The target is an arsenate reductase family protein from Aerococcus.

Target sequence: MLNALDLYGLKKCSTCQKVSKQLEAAGYDINWIDIRQTPPQAELIRAAVDQVWPDVKKLFNSSGQAYRQSGLKDKIPDMSKEDIVTTLAEDGMLIKRPFLSDGDHVSVGSREQALAQWLDQ

Starting nanobody, numbered sequentially rather than by an antibody scheme: QVQLQESGGGLVQAGGSLRLSCAASGSTSSIYAMGWYRQAPGKEREFVAAINIRGNIAYRDSVKGRFTISRDNAKNTVYLQMNSLKPEDTAVYYCAAKTRTETRQSTYWGQGTQVTVSS

This is the structural model for those sequences.
């Protein structure tokens, strides 16, 4: 089994860099994916939505300009799972960084609980 | 095959220090990361610290600032300096070594060393 992880994020993002180095220390190879150009596919985003449901705010980059200009704060309580998946798949800048995947499993953000599945093998 | 031998565990009072060692032997040239995990009775094993061959280091948040991982490449040995120990640090500490070939990765585990922190 290869220990590769896809990291959807930005190279300039300090949180993404910190998480990448933590995972590399633990033995992962990190495949960087520019989240602006290539958001995670809908199936991966759906897995993330299912993981946090109903607290889907955790998936959004709420401090980001794209989120602030979107009006999503007031819309999210009324959005279906599929609405949220479509919204995040269409604009990767709305997604909280980093978004990590091994193809089957996903995590979002940099908190210890989110990273535990990778680190606590 | 890689064999790992931990040492340095014991009983210590809260606020004290211990230094764990883990010596790797056997086919050590394929080791690309070494680290420490711990497991308290009735709990799942949890990550503590790791260091890879590039020198990248990661810590569990609850030990950051108190624990320091280091490696002596000449001896294929990794160390965990544990300062300001708390009763919550009580666990069996396991050394792990991750090995890699072009198509396969493996993890080898030591037998563990007990760390007990009394209040």
């Amino acid at each position: 089994m290869l220990n590769a992880l896809d990291l959807y994020g930005l190279k300039k993002c300090s949180t993404c860099q910190k998480v990448s180095k933590q995972l590399e220390a633990a033995g992962y190879d990190i495949n960087w994916i520019d989240i602006r150009q290539t958001p995670p596919q809908a199936e991966l985003i759906r897995a993330a939505v299912d993981q946090v449901w109903p607290d889907v705010k955790k998936l959004f980059n709420s401090s980001g300009q794209a989120y602030r200009q979107s009006g999503l704060k007031d819309k999210i309580p009324d959005m279906s799972k599929e609405d949220i998946v479509t919204t995040l798949a269409e604009d990767g800048m709305l997604i909280k960084r980093p978004f990590l995947s091994d193809g089957d499993h996903v995590s979002v953000g940099s908190r210890e609980q989110a990273l535990a599945q990778w680190l606590d093998q | 095959q890689v064999q790992l031998q931990e040492s340095g565990g014991g009983l210590v009072q809260a606020g004290g220090s211990l230094r764990l060692s883990c010596a790797a032997s056997g086919s050590t040239s394929s080791i690309y990361a070494m680290g420490w995990y711990r497991q308290a009775p009735g709990k799942e094993r949890e990550f503590v610290a790791a260091i890879n061959i590039r020198g990248n280091i990661a810590y569990r948040d609850s030990v950051k600032g108190r624990f320091t991982i280091s490696r002596d490449n000449a001896k294929n040995t990794v160390y965990l300096q544990m300062n300001s120990l708390k009763p919550e640090d009580t666990a069996v500490y396991y050394c792990a070594a991750k090995t890699r070939t072009e198509t396969r990765q493996s993890t080898y585990w030591g037998q563990g060393t007990q760390v007990t922190v009394s209040s």

All structures here are computed, and every effect on binding is a prediction from the modelled interface, not a measurement.

The first mutant is E102R, in the binder's CDR3, where Glu102 only grazes the target's Leu2. With E102R, the predicted affinity falls. The complex has no reliable pose, and so faint an original contact does not explain the loss. The starting nanobody remains the parent sequence.

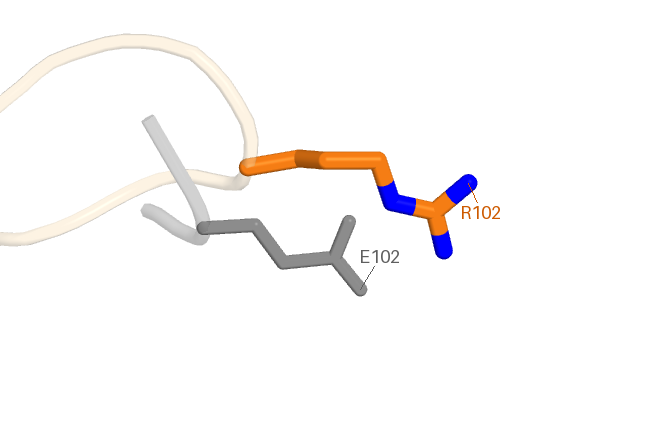
E102R overlaid on the parent's pose, with the old side chain gray and the new one orange; target residues, blue in close-ups, are too distant to appear here. In every panel, a dashed line is a polar contact in that particular model; the text goes by what most predictions agree on, which may be fewer bonds.

I57Q changes a CDR2 isoleucine that brushes the target's Ala25. Binding is computed to be weaker, and the change is dropped. The nanobody cannot be placed with confidence; Gln57 may suit the local CDR2 structure less well, but the contacts do not say.

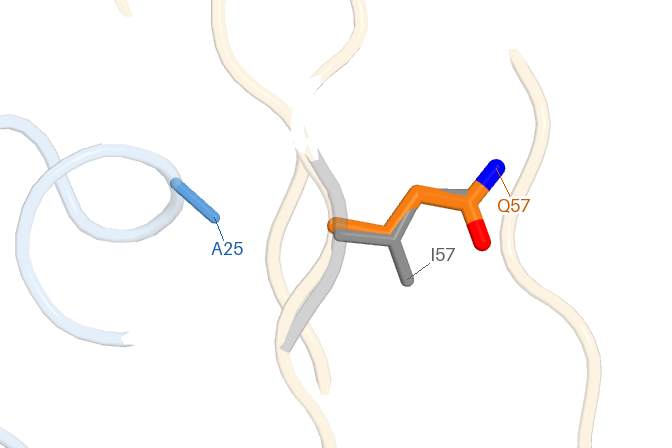
I57Q beside the target's Ala25.

Y32S/R54K/N56K/Q105V reaches into all three CDRs. The binder's Tyr32 lies against target Gly27 and hydrogen bonds to its backbone and to Asn3. Its Arg54 skims target Glu24, Asn56 bonds to that glutamate and rests on Ala25, and Gln105 sits against target Leu2 and Asn3, bonding to the latter. Together the changes seem to hurt predicted binding badly. No trustworthy pose remains, plausibly because several hydrogen bonds go at once, though no single change can be blamed.

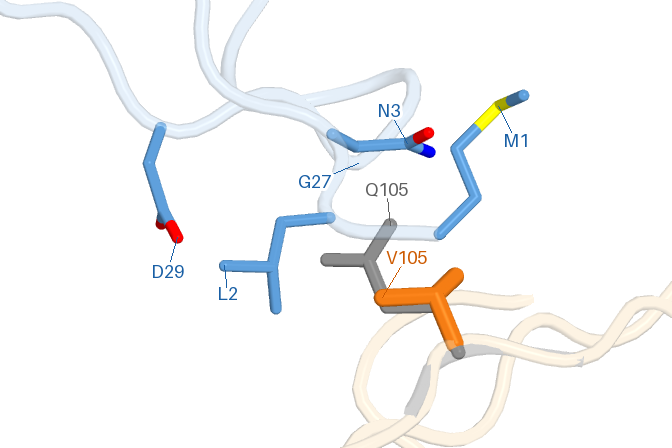
Q105V overlaid on the parent's pose, with target Met1, Leu2, Asn3, Gly27 and Asp29.

T107K replaces a CDR3 threonine that has no consistent contact with the target. The predicted outcome is a gain in binding, and this mutant becomes the parent sequence. Lys107 hydrogen bonds to the backbone of the target's C-terminal Gln121, while the binder's Gln105 stops packing against target Asn3. The longer side chain probably reaches a partner that threonine cannot.

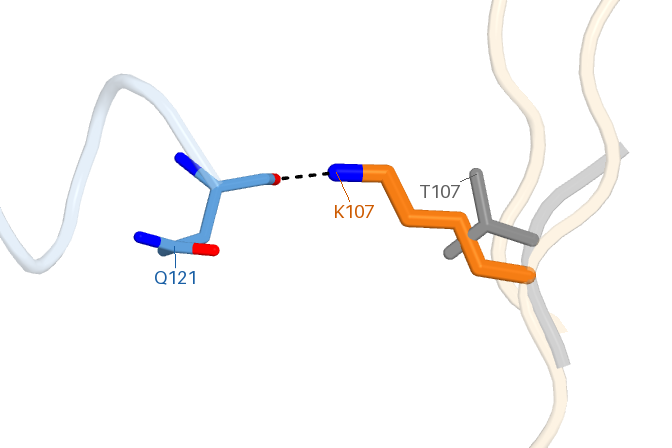
T107K with the target's Gln121.

N52I alters CDR2, where Asn52 hydrogen bonds to the backbone of target Glu24 and leans on Ala25, near the end of a helix. With N52I, the predicted affinity falls steeply. There is no dependable pose to inspect, but isoleucine has no side-chain donor for the carbonyls that a helix end typically leaves exposed.

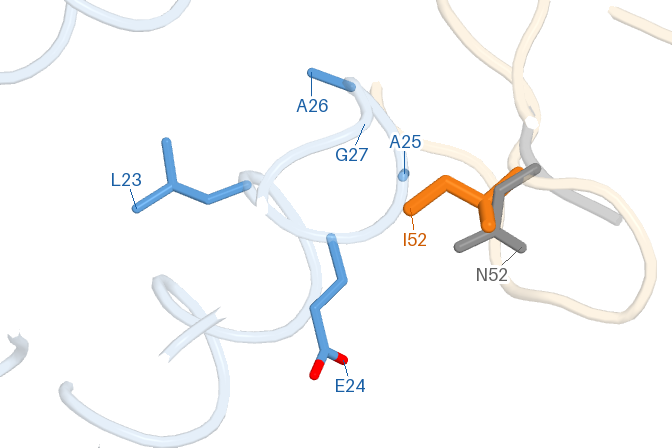
N52I overlaid on the parent's pose, with target Leu23 through Gly27.

Q105W changes the CDR3 glutamine, which in this parent lies against target Leu2 and bonds to its backbone, as well as to Asn3 and Asp29. The calculation gives much weaker binding, and Gln105 stays. The mutant finds no convincing placement, perhaps because a bulky indole can neither fit here nor reproduce the amide's hydrogen bonds.

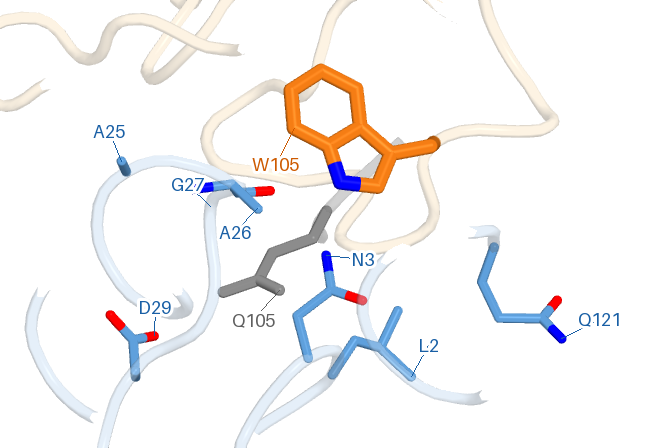
Q105W overlaid on the parent's pose, among target residues including Leu2, Asn3 and Asp29.

A33S adds a hydroxyl to a CDR1 alanine in light contact with target Ala25, Ala26 and Gly27. The change seems to help predicted binding and joins T107K in the parent sequence. Ser33 hydrogen bonds to the backbone of target Ala25, apparently satisfying the helix end with very little added bulk.

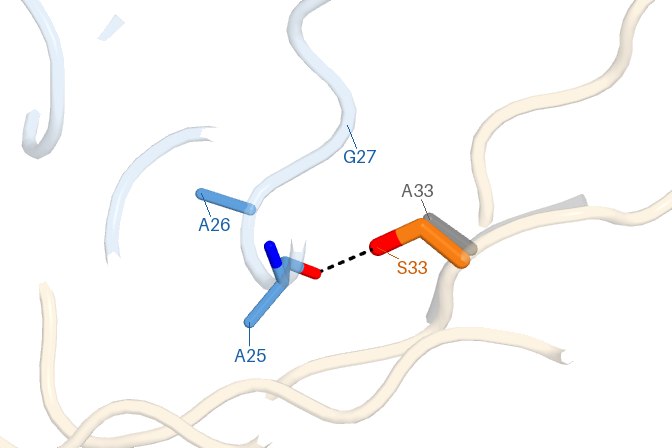
A33S with target Ala25, Ala26 and Gly27.

Y32G/S33G/I57V/Q105V trims four binder side chains. Tyr32 covers target Gly27 and bonds to its backbone, Ser33 bonds to the target's Ala25 backbone, and Ile57 grazes that alanine. The binder's Gln105 rests on target Leu2 and bonds to the main chain there and at Asn3. The predicted outcome is a large loss of binding. The pose becomes uncertain; lost hydrogen bonds and a CDR1 loosened by adjacent glycines could both contribute.

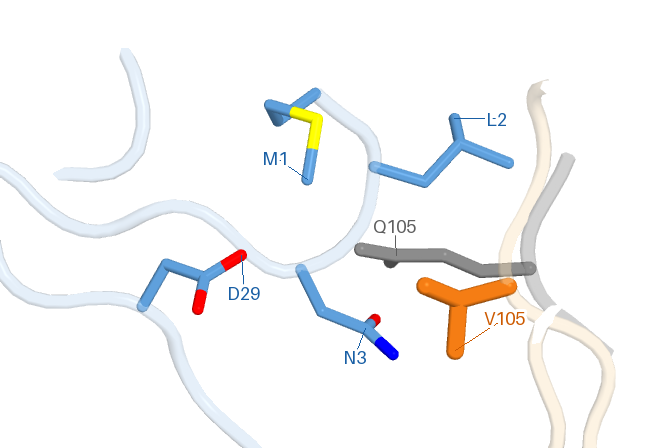
Q105V overlaid on the parent's pose, with target Met1, Leu2, Asn3 and Asp29.

N56D/I57T/K98V/Q105N combines changes in CDR2 and CDR3. In the parent, Asn56 bonds to target Glu24 and lies on Ala25, which the binder's Ile57 just reaches. Lys98 bonds to the target's Ala26 backbone, and Gln105 engages target Leu2 and Asn3. With these changes, the predicted affinity rises, and all four enter the parent sequence.

Val98 now sits against target Gly27, and Asn105 against target Met1 while bonding to the Leu2 backbone. Thr57 remains peripheral. Asp56 still rests on target Ala25 but brings a like charge near Glu24, which gains a salt bridge from the binder's Arg54. The binder's Arg100 trades its salt bridge with target Asp29 for hydrogen bonds to the Gly27 and Tyr28 backbone, and its Tyr32 loses the bond to target Gly27. A better fit of CDR3 may outweigh the charge repulsion, but the individual contributions cannot be separated.

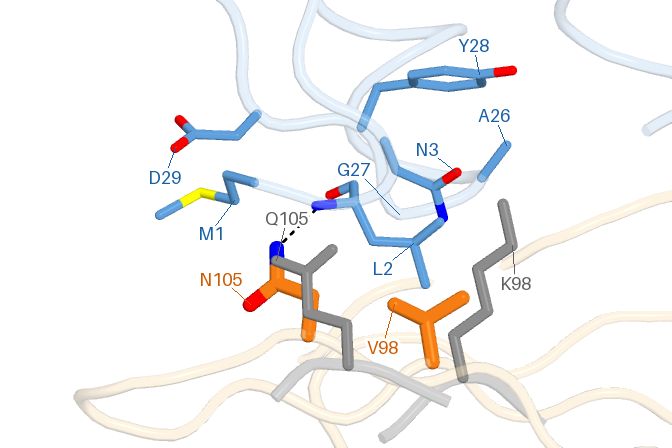
Q105N and K98V with target Met1 through Asn3 and Ala26 through Asp29.

A58N replaces a CDR2 alanine that lies against Gln22 in the target's helix. Computed binding is far weaker, so Ala58 stays. No well-defined complex emerges, and my guess is that there is too little room against the helix for a larger, polar side chain.

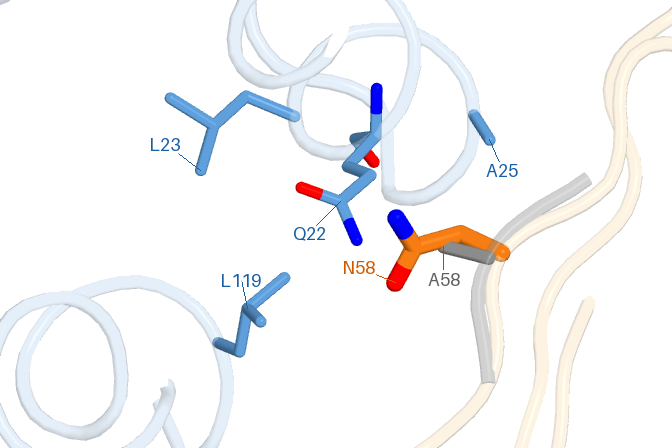
A58N overlaid on the parent's pose, with target Gln22, Leu23, Ala25 and Leu119.

S106E puts a charge on CDR3 at Ser106, which makes no lasting target contact. The change seems to do nothing to predicted binding and is not kept. Glu106 also finds no partner, probably facing solvent. The binder's Arg100 loses its bond to the target's Gly27 backbone at no evident cost.

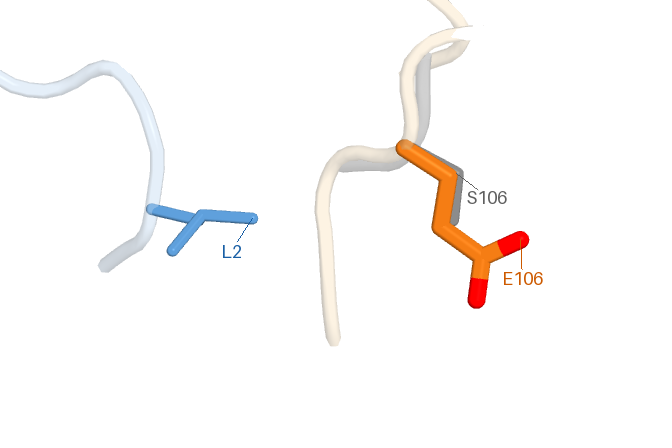
S106E with the target's Leu2.

S106Y places an aromatic ring at the same unengaged serine. The predicted outcome is no real change in binding, and the parent sequence stands. Tyr106 brushes target Met1, the binder's Arg104 settles against that methionine, and its Asn105 gains a main-chain hydrogen bond with target Leu2. Arg100 again lets go of the target's Gly27 backbone, so these adjustments may cancel or simply matter little.

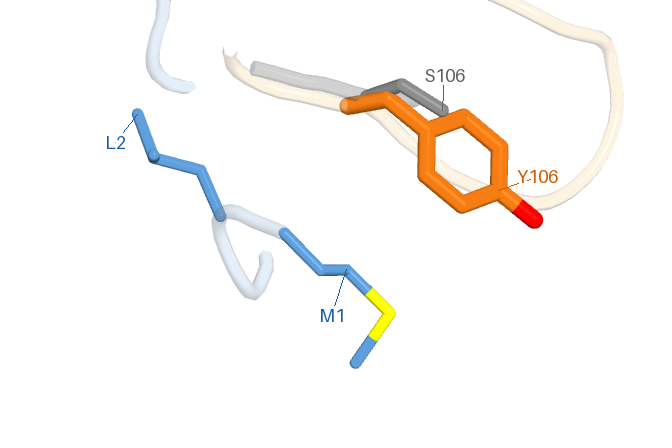
S106Y with target Met1 and Leu2.

N52I is now made in the current parent, where Asn52 bonds to the target's Glu24 backbone and rests on Ala25. With this change, the predicted affinity drops sharply. Ile52 still contacts target Ala25, but the hydrogen bond is gone and the nanobody shifts. Its Ser33 presses on target Ala25, its Arg45 makes a main-chain bond with target Gln121, and its Asp56 forms a salt bridge with target Lys21. Meanwhile its Tyr32, Tyr37 and Ala50 come off target Gly27, Asp120 and Ala26, respectively. This suggests that the asparagine holds the whole interface in register.

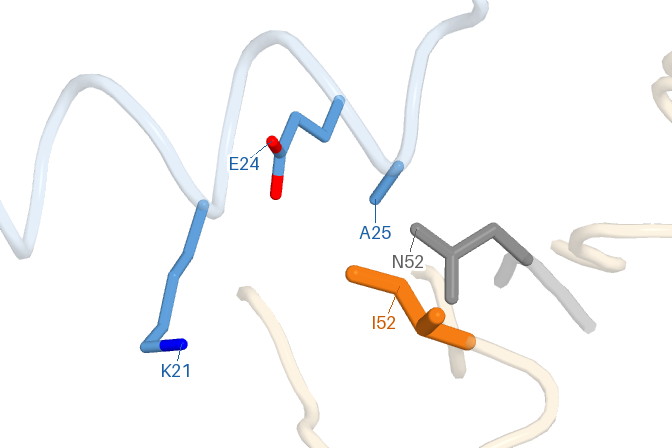
N52I with target Lys21, Glu24 and Ala25.

I53T/R54D/T57I/N105Q changes three CDR2 residues and one in CDR3. Ile53 has no regular target contact, Arg54 pairs with target Glu24, Thr57 skims target Ala25, and Asn105 engages target Met1 and the Leu2 backbone. Computed binding is essentially unaltered, and none is carried forward. Thr53 and Asp54 have no steady partners, Ile57 stays marginal, and Asp56 gains contact with target Lys21. Gln105 lies along target Leu2 and Asn3 and bonds to the Gly27 backbone. Either the lost salt bridge is worth little or the other changes compensate.

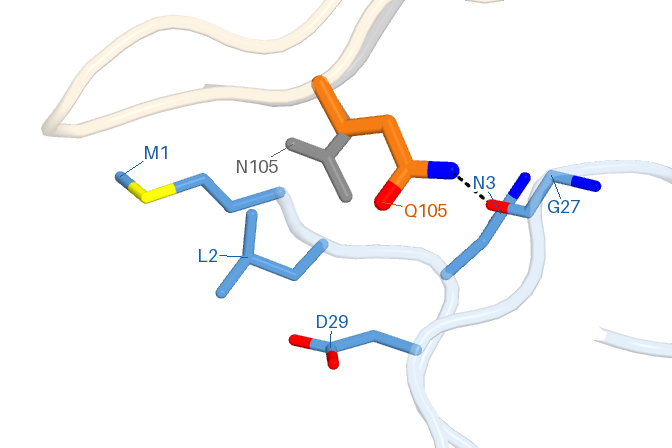
N105Q with target Met1, Leu2, Asn3, Gly27 and Asp29.

R54Y changes only the arginine that forms the salt bridge with target Glu24. The change seems to hurt predicted binding, and Tyr54 makes no stable target contact. Losing a positive charge near both target Glu24 and the binder's Asp56 could be the cause, although aspartate is tolerated here in the preceding combination, so the salt bridge is not indispensable.

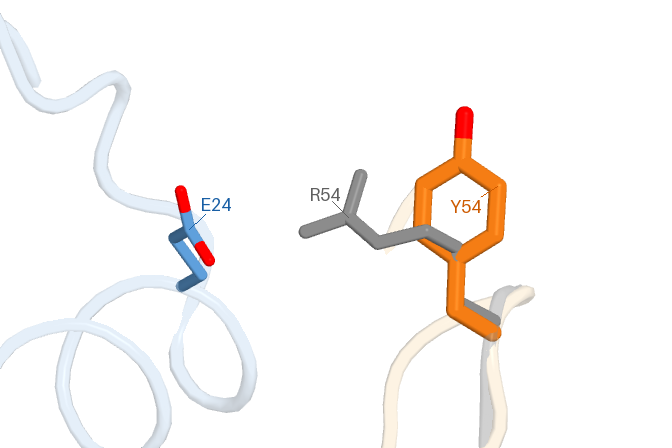
R54Y with the target's Glu24.

S33I replaces the CDR1 serine that bonds to the target's Ala25 backbone. The predicted outcome is a heavy loss of binding, with no credible pose. Alanine also lacks the hydroxyl yet supports a complex, so the branched side chain probably crowds the helix end as well as removing the bond.

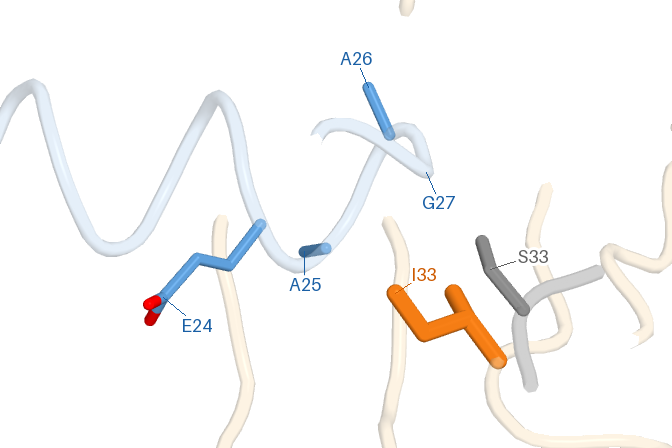
S33I with target Glu24 through Gly27.

K107L exchanges the CDR3 lysine that bonds to the backbone of target Gln121. With K107L, the predicted affinity falls a long way. Leu107 lies against target Met1 instead, while the binder's Tyr37 gains contact with target Gln121 and its Arg60 a salt bridge with target Asp120. Since threonine and leucine both fare worse than lysine, a long side chain delivering an amine to the target's C-terminus seems to be what counts.

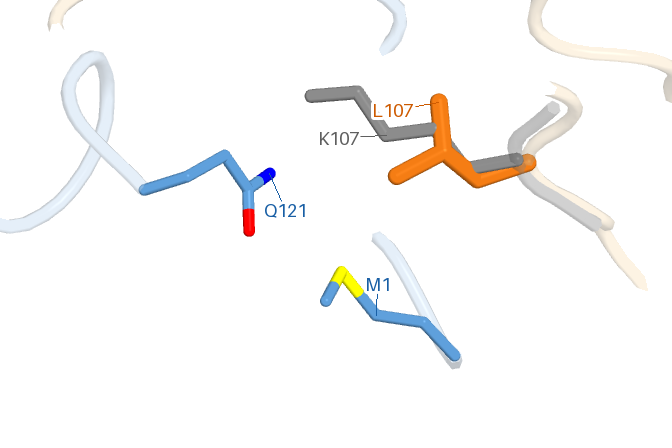
K107L with target Met1 and Gln121.

T57L changes the CDR2 threonine at the fringe of target Ala25. Binding is computed to be about the same, and Thr57 is retained. Leu57 only grazes target Gln22 and Ala25, and the binder's Trp109 picks up contact with target Gln121. Position 57 appears to contribute little directly, which leaves the earlier loss with glutamine unexplained.

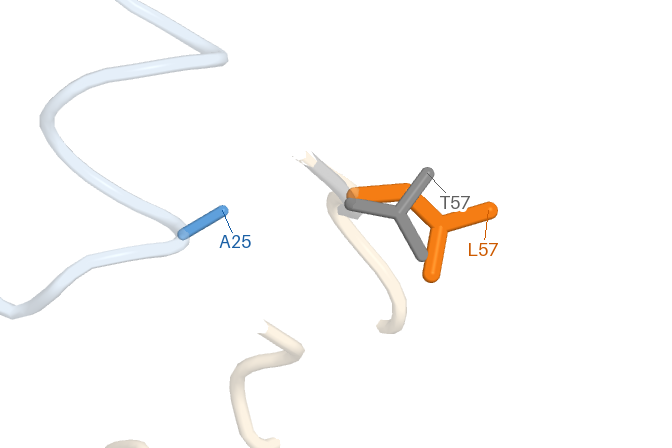
T57L beside the target's Ala25.

I51V shortens a CDR2 isoleucine that scarcely meets target Ala25. The change seems to make no difference to predicted binding and is not adopted. Val51 is just as marginal, though the binder's Tyr37 gains a hydrogen bond to the target's Leu119 backbone. This side chain probably serves the nanobody's own fold, where valine will do.

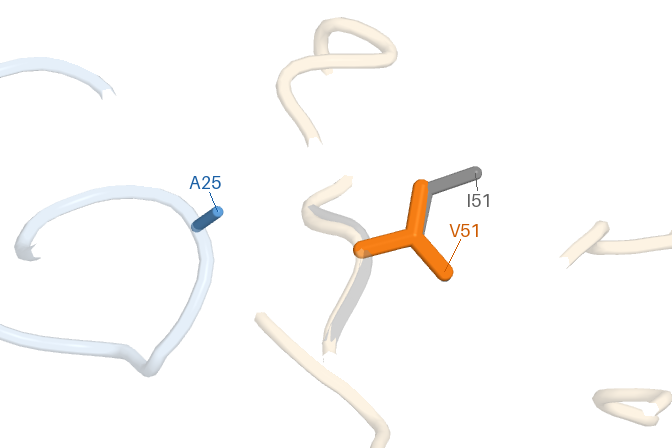
I51V beside the target's Ala25.

The best design of the series carries A33S/N56D/I57T/K98V/Q105N/T107K. Its interface is confidently modelled, and it is predicted to bind far better than the starting nanobody.

Its sequence: QVQLQESGGGLVQAGGSLRLSCAASGSTSSIYSMGWYRQAPGKEREFVAAINIRGDTAYRDSVKGRFTISRDNAKNTVYLQMNSLKPEDTAVYYCAAVTRTETRNSKYWGQGTQVTVSS

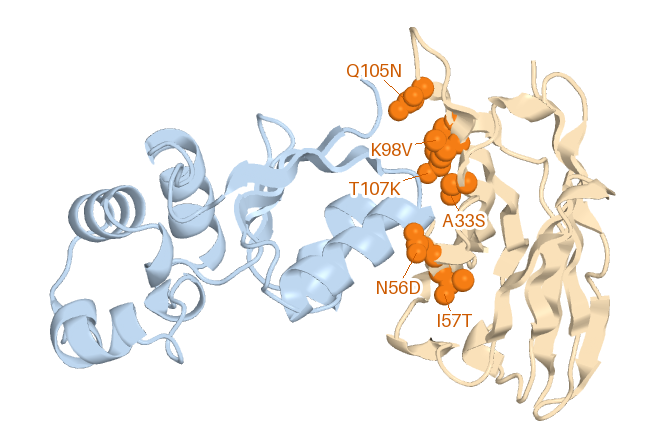
The whole final complex, with the target pale blue, the binder pale orange and side chains that differ from the start as orange spheres.

The predictions favor a binder that hydrogen bonds to this target's exposed backbone. At the helix end around target Glu24 and Ala25, that means compact polar side chains, the binder's Asn52 and Ser33, with a small Ala58 against target Gln22. At target Gln121 it means the long, positively charged Lys107. Along the target's N-terminus, an amide at binder position 105 appears suitable, whether asparagine or glutamine, and opposite target Glu24 the binder's Arg54 is preferred to tyrosine.

The binder's Tyr32, Val98 and Arg100 cover target Gly27 through Asp29, and its framework Tyr37 and Phe47 cover target Leu119 and Asp120, though none of these is tested alone. The changes tried singly at binder positions 51, 57 and 106 offer no predicted gain. The predictions argue against isoleucine at 33 or 52, asparagine at 58, tryptophan at 105 and leucine at 107, and, for less clear reasons, glutamine at 57 and arginine at 102. Above all, they disfavor giving up the hydrogen bonds to target backbone from positions 33, 52 and 107 for hydrophobic contact.